The target is a surface-adhesin protein E-like domain-containing protein from Nitrosomonadales.

Target sequence: MKKLLLILILALMNTNAIAEWTAVKWDHEDGGLTLYVDHATIRKENNRVKMLSLTDFEVIEKNETDLFSSRTQNEFDCEGKKMRQLYYALYSGSMGKGKMEHSNSEHLKWMPVKSGSMEEAMWTIACGKKA

Starting minibinder: MIEELRKSIVEIDDDEYEVSLYEEDGKYFLRVVDENGNEVYTISAESGDNKELKKAFKEALKKYKYDKLDGKEKKLIRAIIKLAMMWIYLMR

The two are predicted to dock like this:
Amino acid sequence: MKKLLLILILALMNTNAIAEWTAVKWDHEDGGLTLYVDHATIRKENNRVKMLSLTDFEVIEKNETDLFSSRTQNEFDCEGKKMRQLYYALYSGSMGKGKMEHSNSEHLKWMPVKSGSMEEAMWTIACGKKA
Amino acid sequence: MIEELRKSIVEIDDDEYEVSLYEEDGKYFLRVVDENGNEVYTISAESGDNKELKKAFKEALKKYKYDKLDGKEKKLIRAIIKLAMMWIYLMR
Repeated sequence: MKKLLLILILALMNTNAIAEWTAVKWDHEDGGLTLYVDHATIRKENNRVKMLSLTDFEVIEKNETDLFSSRTQNEFDCEGKKMRQLYYALYSGSMGKGKMEHSNSEHLKWMPVKSGSMEEAMWTIACGKKA
Repeated sequence: MIEELRKSIVEIDDDEYEVSLYEEDGKYFLRVVDENGNEVYTISAESGDNKELKKAFKEALKKYKYDKLDGKEKKLIRAIIKLAMMWIYLMR
């Protein structure tokens, strides 16, 4: 039984108690991670958009010591439908909690956004596109 | 035929490691080199599928005898696995 109230409660978790993260779905997900975006971090400059995302991972085995998350700032080329990673930080816990184990601010290469991918879900949100 | 996809410096307890991800014919390879140029870890996966990645990382933990590693070595192998997962999931 899928309740609209249950969905609304989960959405409210993103407003005040849990740092503004909104869960995102995409067509070709196969498990292993859950994607979130922070709409308040969207920064548009013409055809370029920056946005923070958060990914929770199930690594090798399902236990608390192997759960981790990453916070990533991505930049999107909206007209070119491309994305690149600007910055990431890996955390020892879920949802950006725990210790920051490492980070990197070297920009990665621009990559095309594939149809049905996690990147397309992010690009759609960042660039204000229709699904 | 071999393509370097990602490279990063990872710092564990003030030591730096170069972590490189490359791909050949759908297979992924992760190479970890210390500051002296010594190859510390090499991990390969048959594909980027979730099942194949879990298999590859589980086999790597056995290969490098994770339970017998010291604290820094455990931190390193866990960090590079997490980094590789992030990179591969973002590209597929």

All structures here, and all verdicts on whether a change helps binding, are computed rather than measured.

## Candidate 1

Problem: Are Arg6Glu and Lys82Asp together a predicted gain, loss or wash?

Solution: A large loss, with no reliable placement on the target. In the starting binder, Arg6 on strand 1 rests against target Leu108, while Lys82 on helix 2 lies against target Phe68 and forms a salt bridge with Glu101. Aspartate could repel that glutamate, though either charge reversal may be responsible.

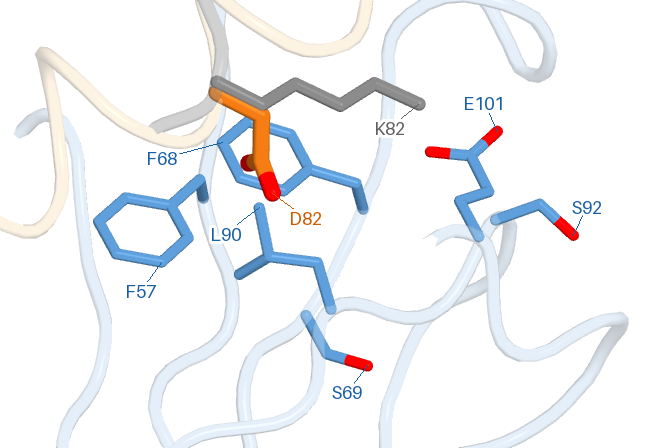
Lys82Asp laid onto the earlier pose near target Phe68 and Glu101, with the old side chain gray, the new one orange and target residues blue. In every panel, a dashed line is a polar contact in that particular model; the discussion ignores those that don't recur across predictions.

## Candidate 2

Problem: Which way does predicted affinity move with Arg6Gln?

Solution: It stays about level, so the starting design remains. Glutamine leans on target Leu108 as arginine did, suggesting that this contact needs no positive charge.

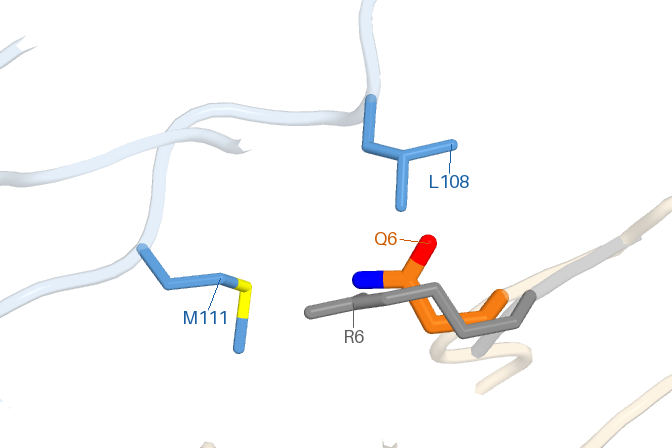
Arg6Gln beside target Leu108 and Met111.

## Candidate 3

Problem: If we make Lys58Val, Ala79Ile and Leu90Phe, do we lose predicted affinity?

Solution: No, we gain it, and all three are carried forward. On helix 2, Ile79 reaches target Glu101 and His102, whereas alanine only grazed target Leu90. Phe90 extends leucine's contact with target Met118 to Met83 and Met122, and binder Ser8 and Leu83 also pick up target His102. The added packing may outweigh two losses on helix 1: Val58 mostly releases target Ile60, and Asn50 gives up its backbone hydrogen bond to target Asp30.

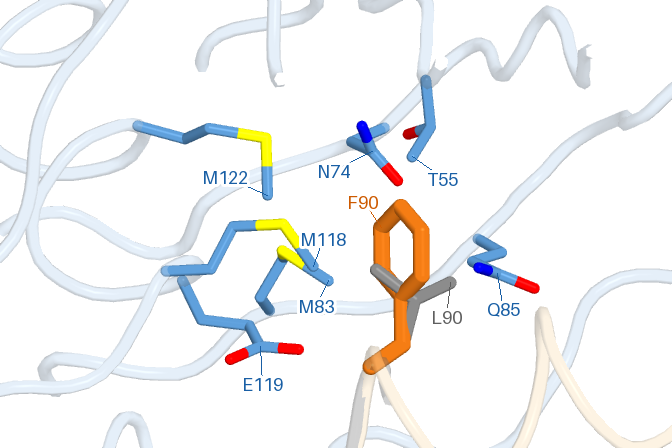
Leu90Phe among target Met83, Met118 and Met122.

## Candidate 4

Problem: Where does the Leu83Tyr, Phe90Leu variant land relative to the best design so far?

Solution: Far below it in predicted binding, without a dependable pose. Binder Leu83 sits against target Tyr88, Leu90 and His102, where tyrosine may be too bulky. Leucine at binder position 90 was tolerated in the starting design, which casts more suspicion on Tyr83.

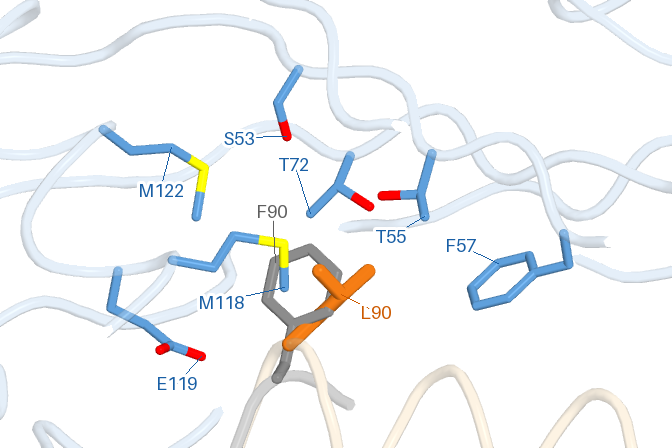
Phe90Leu near target Met118, Glu119 and Met122.

## Candidate 5

Problem: Is complex formation predicted to be favoured or disfavoured by Lys82Arg with Arg92Glu?

Solution: Strongly disfavoured, and no convincing pose emerges. Arginine keeps the charge at position 82, but its broad tip may not fit by target Phe68 and Glu101 as lysine does. The binder's terminal Arg92 only brushed target Ser117 and Glu119, yet a glutamate there could meet repulsion. The two effects cannot be separated.

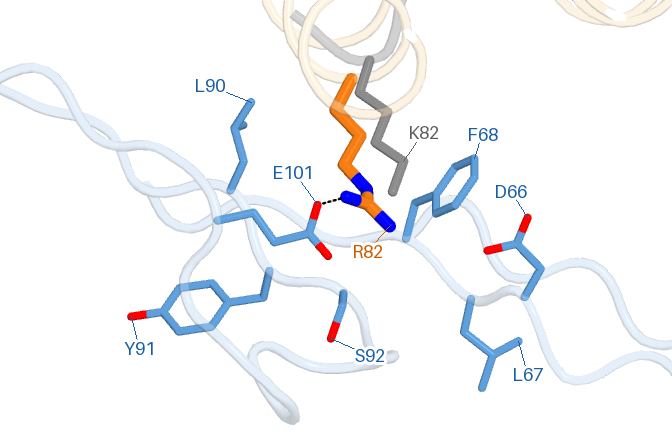
Lys82Arg near target Asp66, Phe68 and Glu101.

## Candidate 6

Problem: Imagine the best design so far with Ser8Ala, Asn50Tyr and Phe90Leu. How would its predicted affinity compare?

Solution: It would be lower. Alanine lacks the hydroxyl of Ser8, and the hydrogen bonds from strand 1 to target Tyr88, His102 and Asn104 disappear. Tyr50 loses a faint contact with target Asp30, and binder Leu90 only skims the methionine patch that phenylalanine covered. The lost hydrogen bonds are a plausible cause, though not an isolated one.

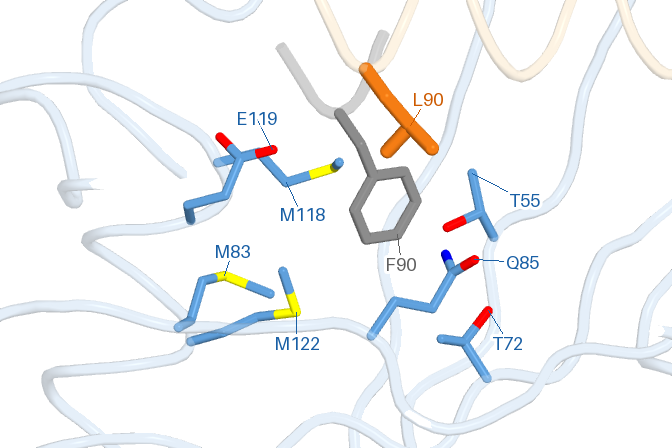
Phe90Leu near target Gln85, Met118 and Glu119.

## Candidate 7

Problem: Do Glu4Asp, Leu83Phe and Phe90Arg add up to a predicted gain, loss or wash?

Solution: A loss. Arg90 keeps target Met118 and forms a salt bridge with Glu119, but leaves Met83 and Met122. Phe83 keeps target Tyr88 and His102 but loses target Leu90, and binder Ile79 comes away from target Glu101 and His102. Asp4 drops a marginal contact with target Lys109. The new ion pair apparently cannot repay the lost packing.

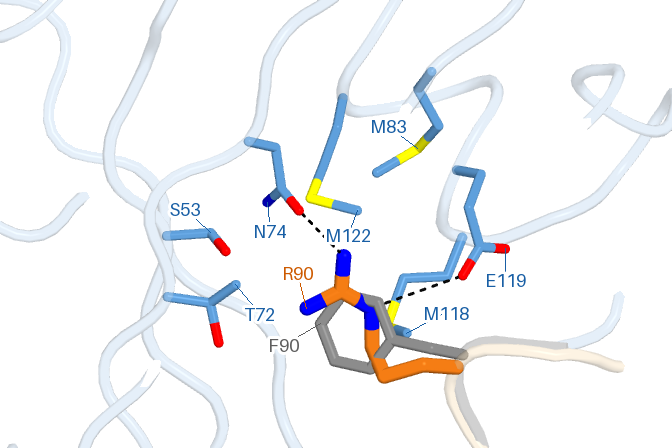
Phe90Arg near target Met118 and Glu119.

## Candidate 8

Problem: In which direction does Val58Arg move predicted affinity?

Solution: Upward, and Arg58 is kept. Like valine, it hardly meets target Ile60, so its own contacts do not explain the gain. Elsewhere, binder Lys54 gains a salt bridge with target Glu58, while binder Ser8 loses its hydrogen bond to target Tyr88. Extra positive charge may suit this acidic target loop.

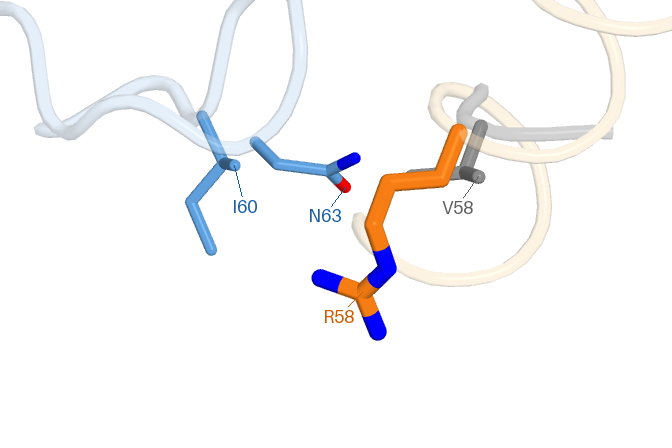
Val58Arg near target Ile60 and Asn63.

## Candidate 9

Problem: Do Met86His, Phe90Leu and Arg92Asn cost us predicted affinity?

Solution: No, it rises, and this becomes the best design so far. Met86 lay against target Phe57, Ser70 and Tyr88. Histidine trades Phe57 for target Leu90 and adds hydrogen bonds to Ser70 and Gln85. Meanwhile, binder Leu90 retains only target Met118, and Asn92 gives up a salt bridge that arginine had been making with target Asp30. Since both of those shed contacts, histidine's pairing with polar groups on the target's sheet is the likeliest source of the gain.

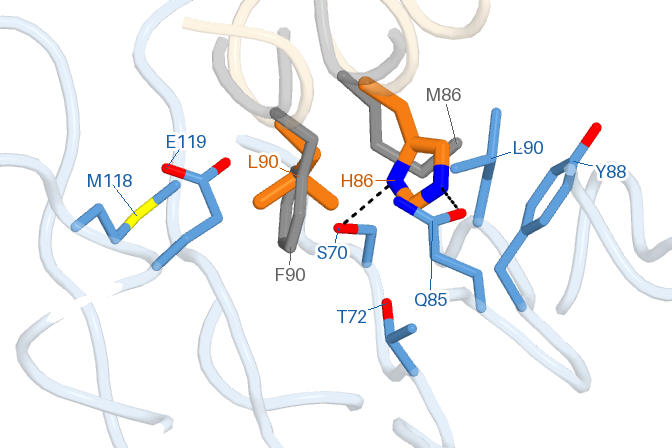
Met86His and Phe90Leu with target Ser70, Gln85, Tyr88 and Met118.

## Candidate 10

Problem: Where do Arg78Tyr, Leu83Lys and Met85Thr place the binder relative to the best design so far?

Solution: Far lower in predicted binding, with no trustworthy pose. All three lie on helix 2. Tyrosine cannot keep Arg78's salt bridge with target Asp66, and lysine brings a charge into Leu83's largely nonpolar site at target Tyr88, Leu90 and His102. Threonine is probably too short to replace Met85 against target Phe57 and Phe68. Any of these could contribute.

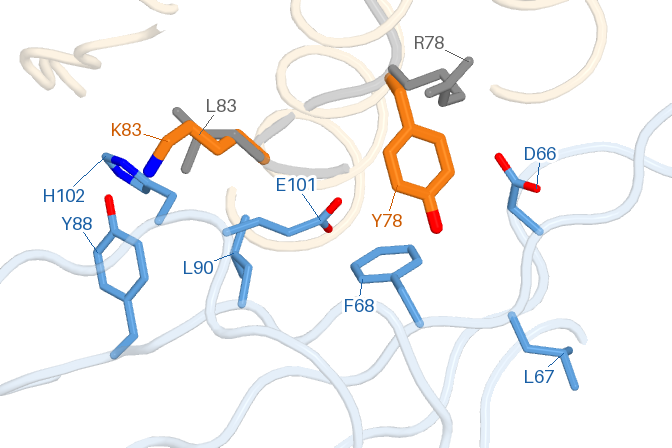
Arg78Tyr and Leu83Lys laid onto the earlier pose near target Asp66, Tyr88, Leu90 and His102.

## Candidate 11

Problem: Does Glu4Ala favour or disfavour the modelled complex?

Solution: Neither, and the change is not kept. Glu4 on strand 1 only grazed target Lys109, and alanine has no lasting contact, so little seems to be at stake here.

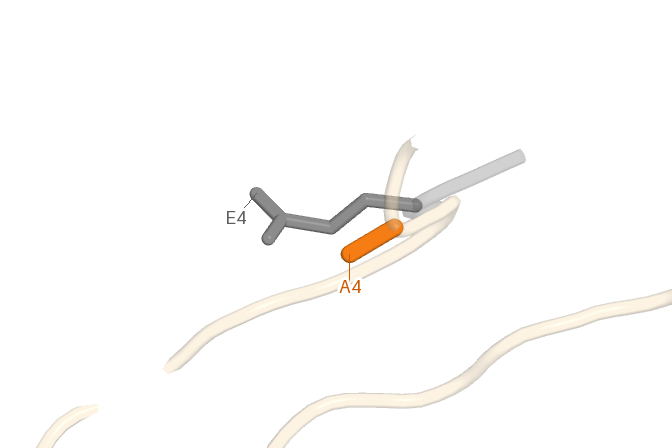
Glu4Ala, with no target residue close enough to be drawn.

## Candidate 12

Problem: Suppose a binder differs from the best design so far only by Arg6Gln and Met91Lys. How does its predicted affinity compare?

Solution: It is lower. Gln6 now only brushes target Leu108, although it held that contact in candidate 2. Lys91, at the end of helix 2, loses methionine's slight touch on target Glu119 and forms no salt bridge. These small differences explain the drop only weakly.

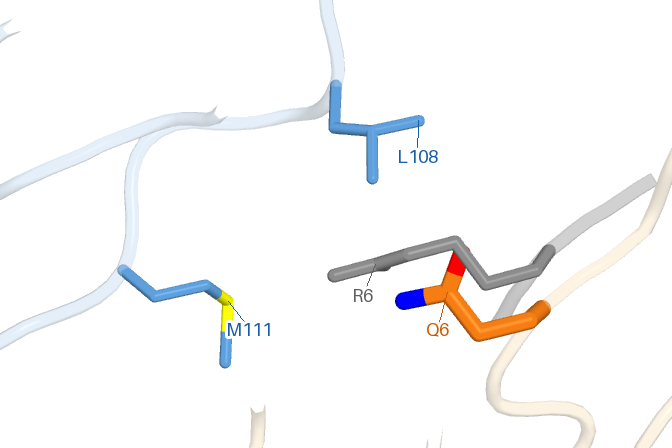
Arg6Gln near target Leu108 and Met111.

## Candidate 13

Problem: Is His86Val a predicted gain, loss or wash?

Solution: A large loss. Valine rests only on target Phe57, forfeiting the hydrogen bonds to Ser70 and Gln85 and the packing with Ser70, Tyr88 and Leu90. Binder Arg6, Ser8 and Leu83 lose contacts too. Methionine served here without hydrogen bonds, so valine's short, branched shape probably matters as well as its lack of polar groups.

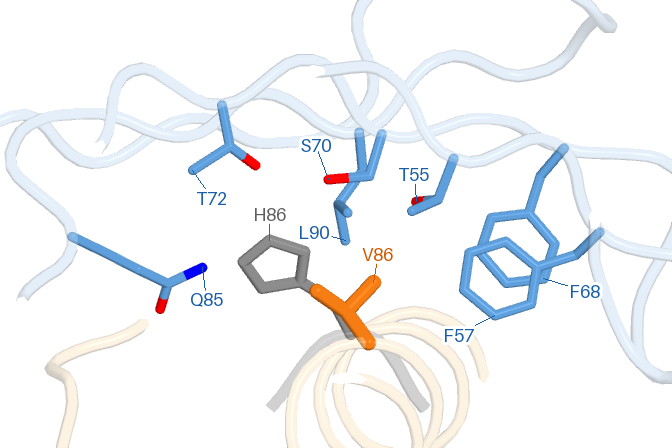
His86Val near target Phe57, Ser70 and Gln85.

## Candidate 14

Problem: Which way does predicted affinity go with Tyr22Phe, Lys54Arg and Tyr89Leu?

Solution: Downward, and the binder shifts on the target. Position 22 on strand 2 has no stable target contact either way. Arg54 leaves the vicinity of target Glu58 for a salt bridge with Asp30 and packing on Leu33. Leu89 keeps target Phe57 but swaps Leu33 for Thr55 and Met118, while binder Leu90 moves from target Met118 to Gln85. Despite its new contacts, the shifted arrangement seems to fit less well.

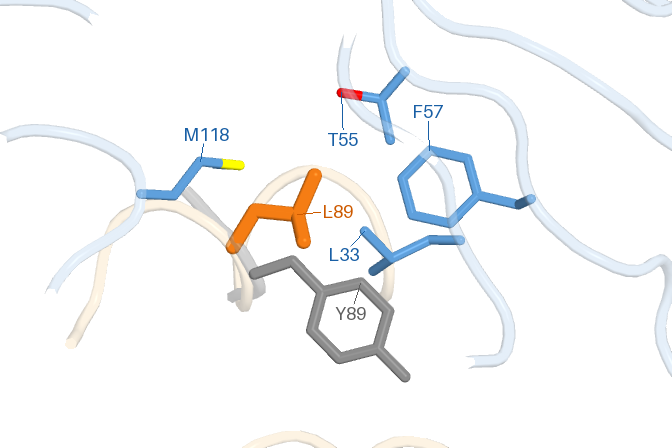
Tyr89Leu among target Leu33, Thr55, Phe57 and Met118.

## Candidate 15

Problem: If we make Val10Ala, Asn50Ser and Leu61Val, does predicted affinity fall?

Solution: Yes, sharply. Ala10 grazes target His102 as valine did, and Ser50 retains only a faint contact with Asp30 of the target's Asp30–Gly32 loop. On helix 1, the shorter Val61 loses leucine's packing against target Ile60, while binder Tyr89 gains target Gly32. The Ile60 loss may matter, but the contacts do not account for so large a fall.

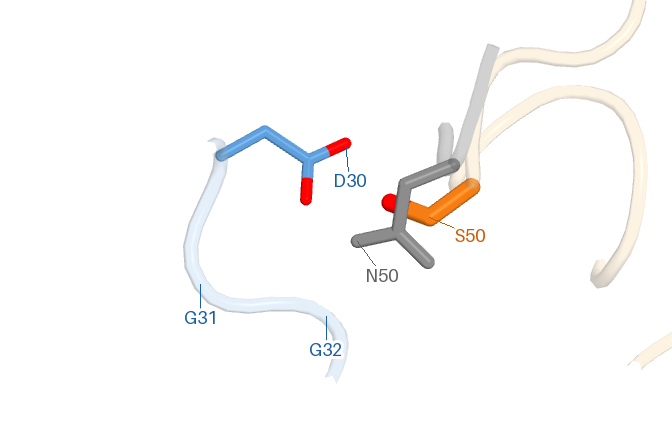
Asn50Ser beside target Asp30, Gly31 and Gly32.

## Candidate 16

Problem: How does the Val10Ile, Tyr66Phe, Arg78Lys variant stand against the best design so far?

Solution: It is predicted to fall below it. Ile10 still only skims target His102, and binder loop position 66 makes no lasting target contact before or after. The clearest difference is that Lys78 does not keep arginine's salt bridge with target Asp66, perhaps because it has less reach.

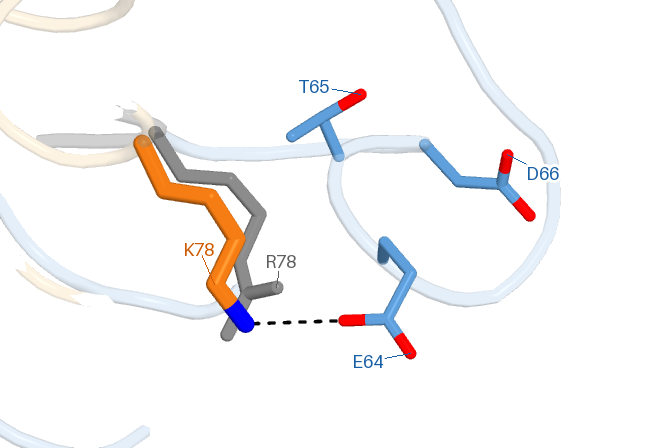
Arg78Lys near target Glu64, Thr65 and Asp66.

## Candidate 17

Problem: Is binding predicted to be favoured or disfavoured by Ile79Leu with Tyr89Met?

Solution: Favoured, and both are carried forward. Ile79 was by now packing only against target Glu101, and leucine adds His102. Met89 preserves tyrosine's contacts with target Leu33 and Phe57 and adds Gly32. Leucine generally suits a helix better than isoleucine, and flexible methionine can mould to a nonpolar surface, so either may help.

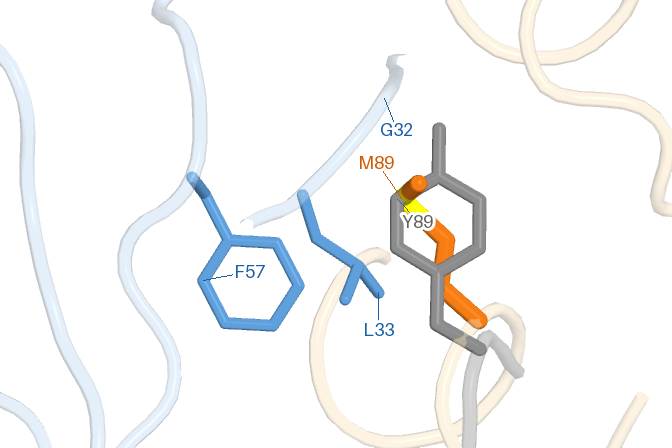
Tyr89Met against target Gly32, Leu33 and Phe57.

## Candidate 18

Problem: Picture the best design so far with Met91Lys alone. How would its predicted affinity compare?

Solution: It would be roughly unchanged, so Met91 stays. Lysine again loses the slight contact with target Glu119. Binder Lys54 gains packing on target Glu58, while binder Trp87 loses a hydrogen bond to target Tyr88. With each change neutral alone in a different design, the drop in candidate 12 may reflect their combination or their surroundings.

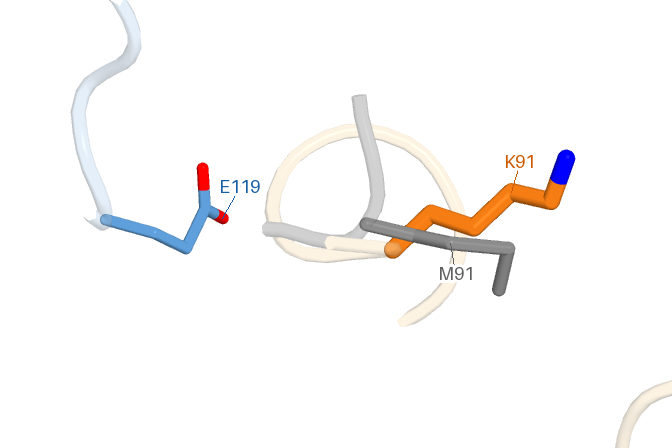
Met91Lys near target Glu119.

## What this target wants

The overall best is candidate 17, which differs from the start by Lys58Arg, Ala79Leu, Met86His, Tyr89Met and Arg92Asn. It is predicted to bind far better, with a confidently modelled interface.

Final sequence: MIEELRKSIVEIDDDEYEVSLYEEDGKYFLRVVDENGNEVYTISAESGDNKELKKAFREALKKYKYDKLDGKEKKLIRLIIKLAMHWIMLMN

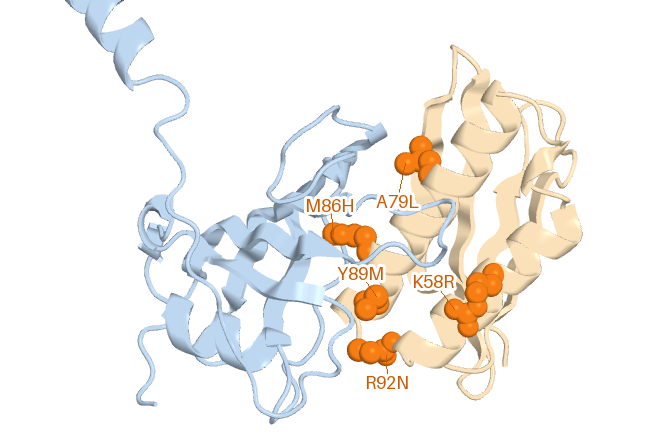
The whole final complex, with the target pale blue, the binder pale orange and side chains that differ from the start shown as orange spheres.

The predictions favour an interface carried by helix 2. At its centre, binder His86 reaches target Tyr88 and hydrogen-bonds to Ser70 and Gln85. Around it they favour nonpolar side chains: Leu79 against target Glu101 and His102, Leu83 against Tyr88, Leu90 and His102, Met85 against Phe57, Ile60 and Phe68, Met89 against Gly32, Leu33 and Phe57, and leucine or phenylalanine at binder position 90 against Met118. Binder Lys82 pairs with target Glu101, and binder Trp87 hydrogen-bonds to target Tyr88.

On the flanks, they favour a hydrogen-bonding Ser8 facing target His102 and Asn104, and Arg58, which ends up paired with target Glu61. Binder Lys54 and Phe57 cover target Ile60, and binder Arg6 rests on target Leu108. Positions 4 and 91 look more permissive.

The clearest thing to avoid is valine at binder position 86. Aromatic or charged residues at 83, replacements for Lys82 or Arg78, and shorter side chains at 8, 61 or 85 also accompany weaker predicted binding, although each was tested only alongside other changes.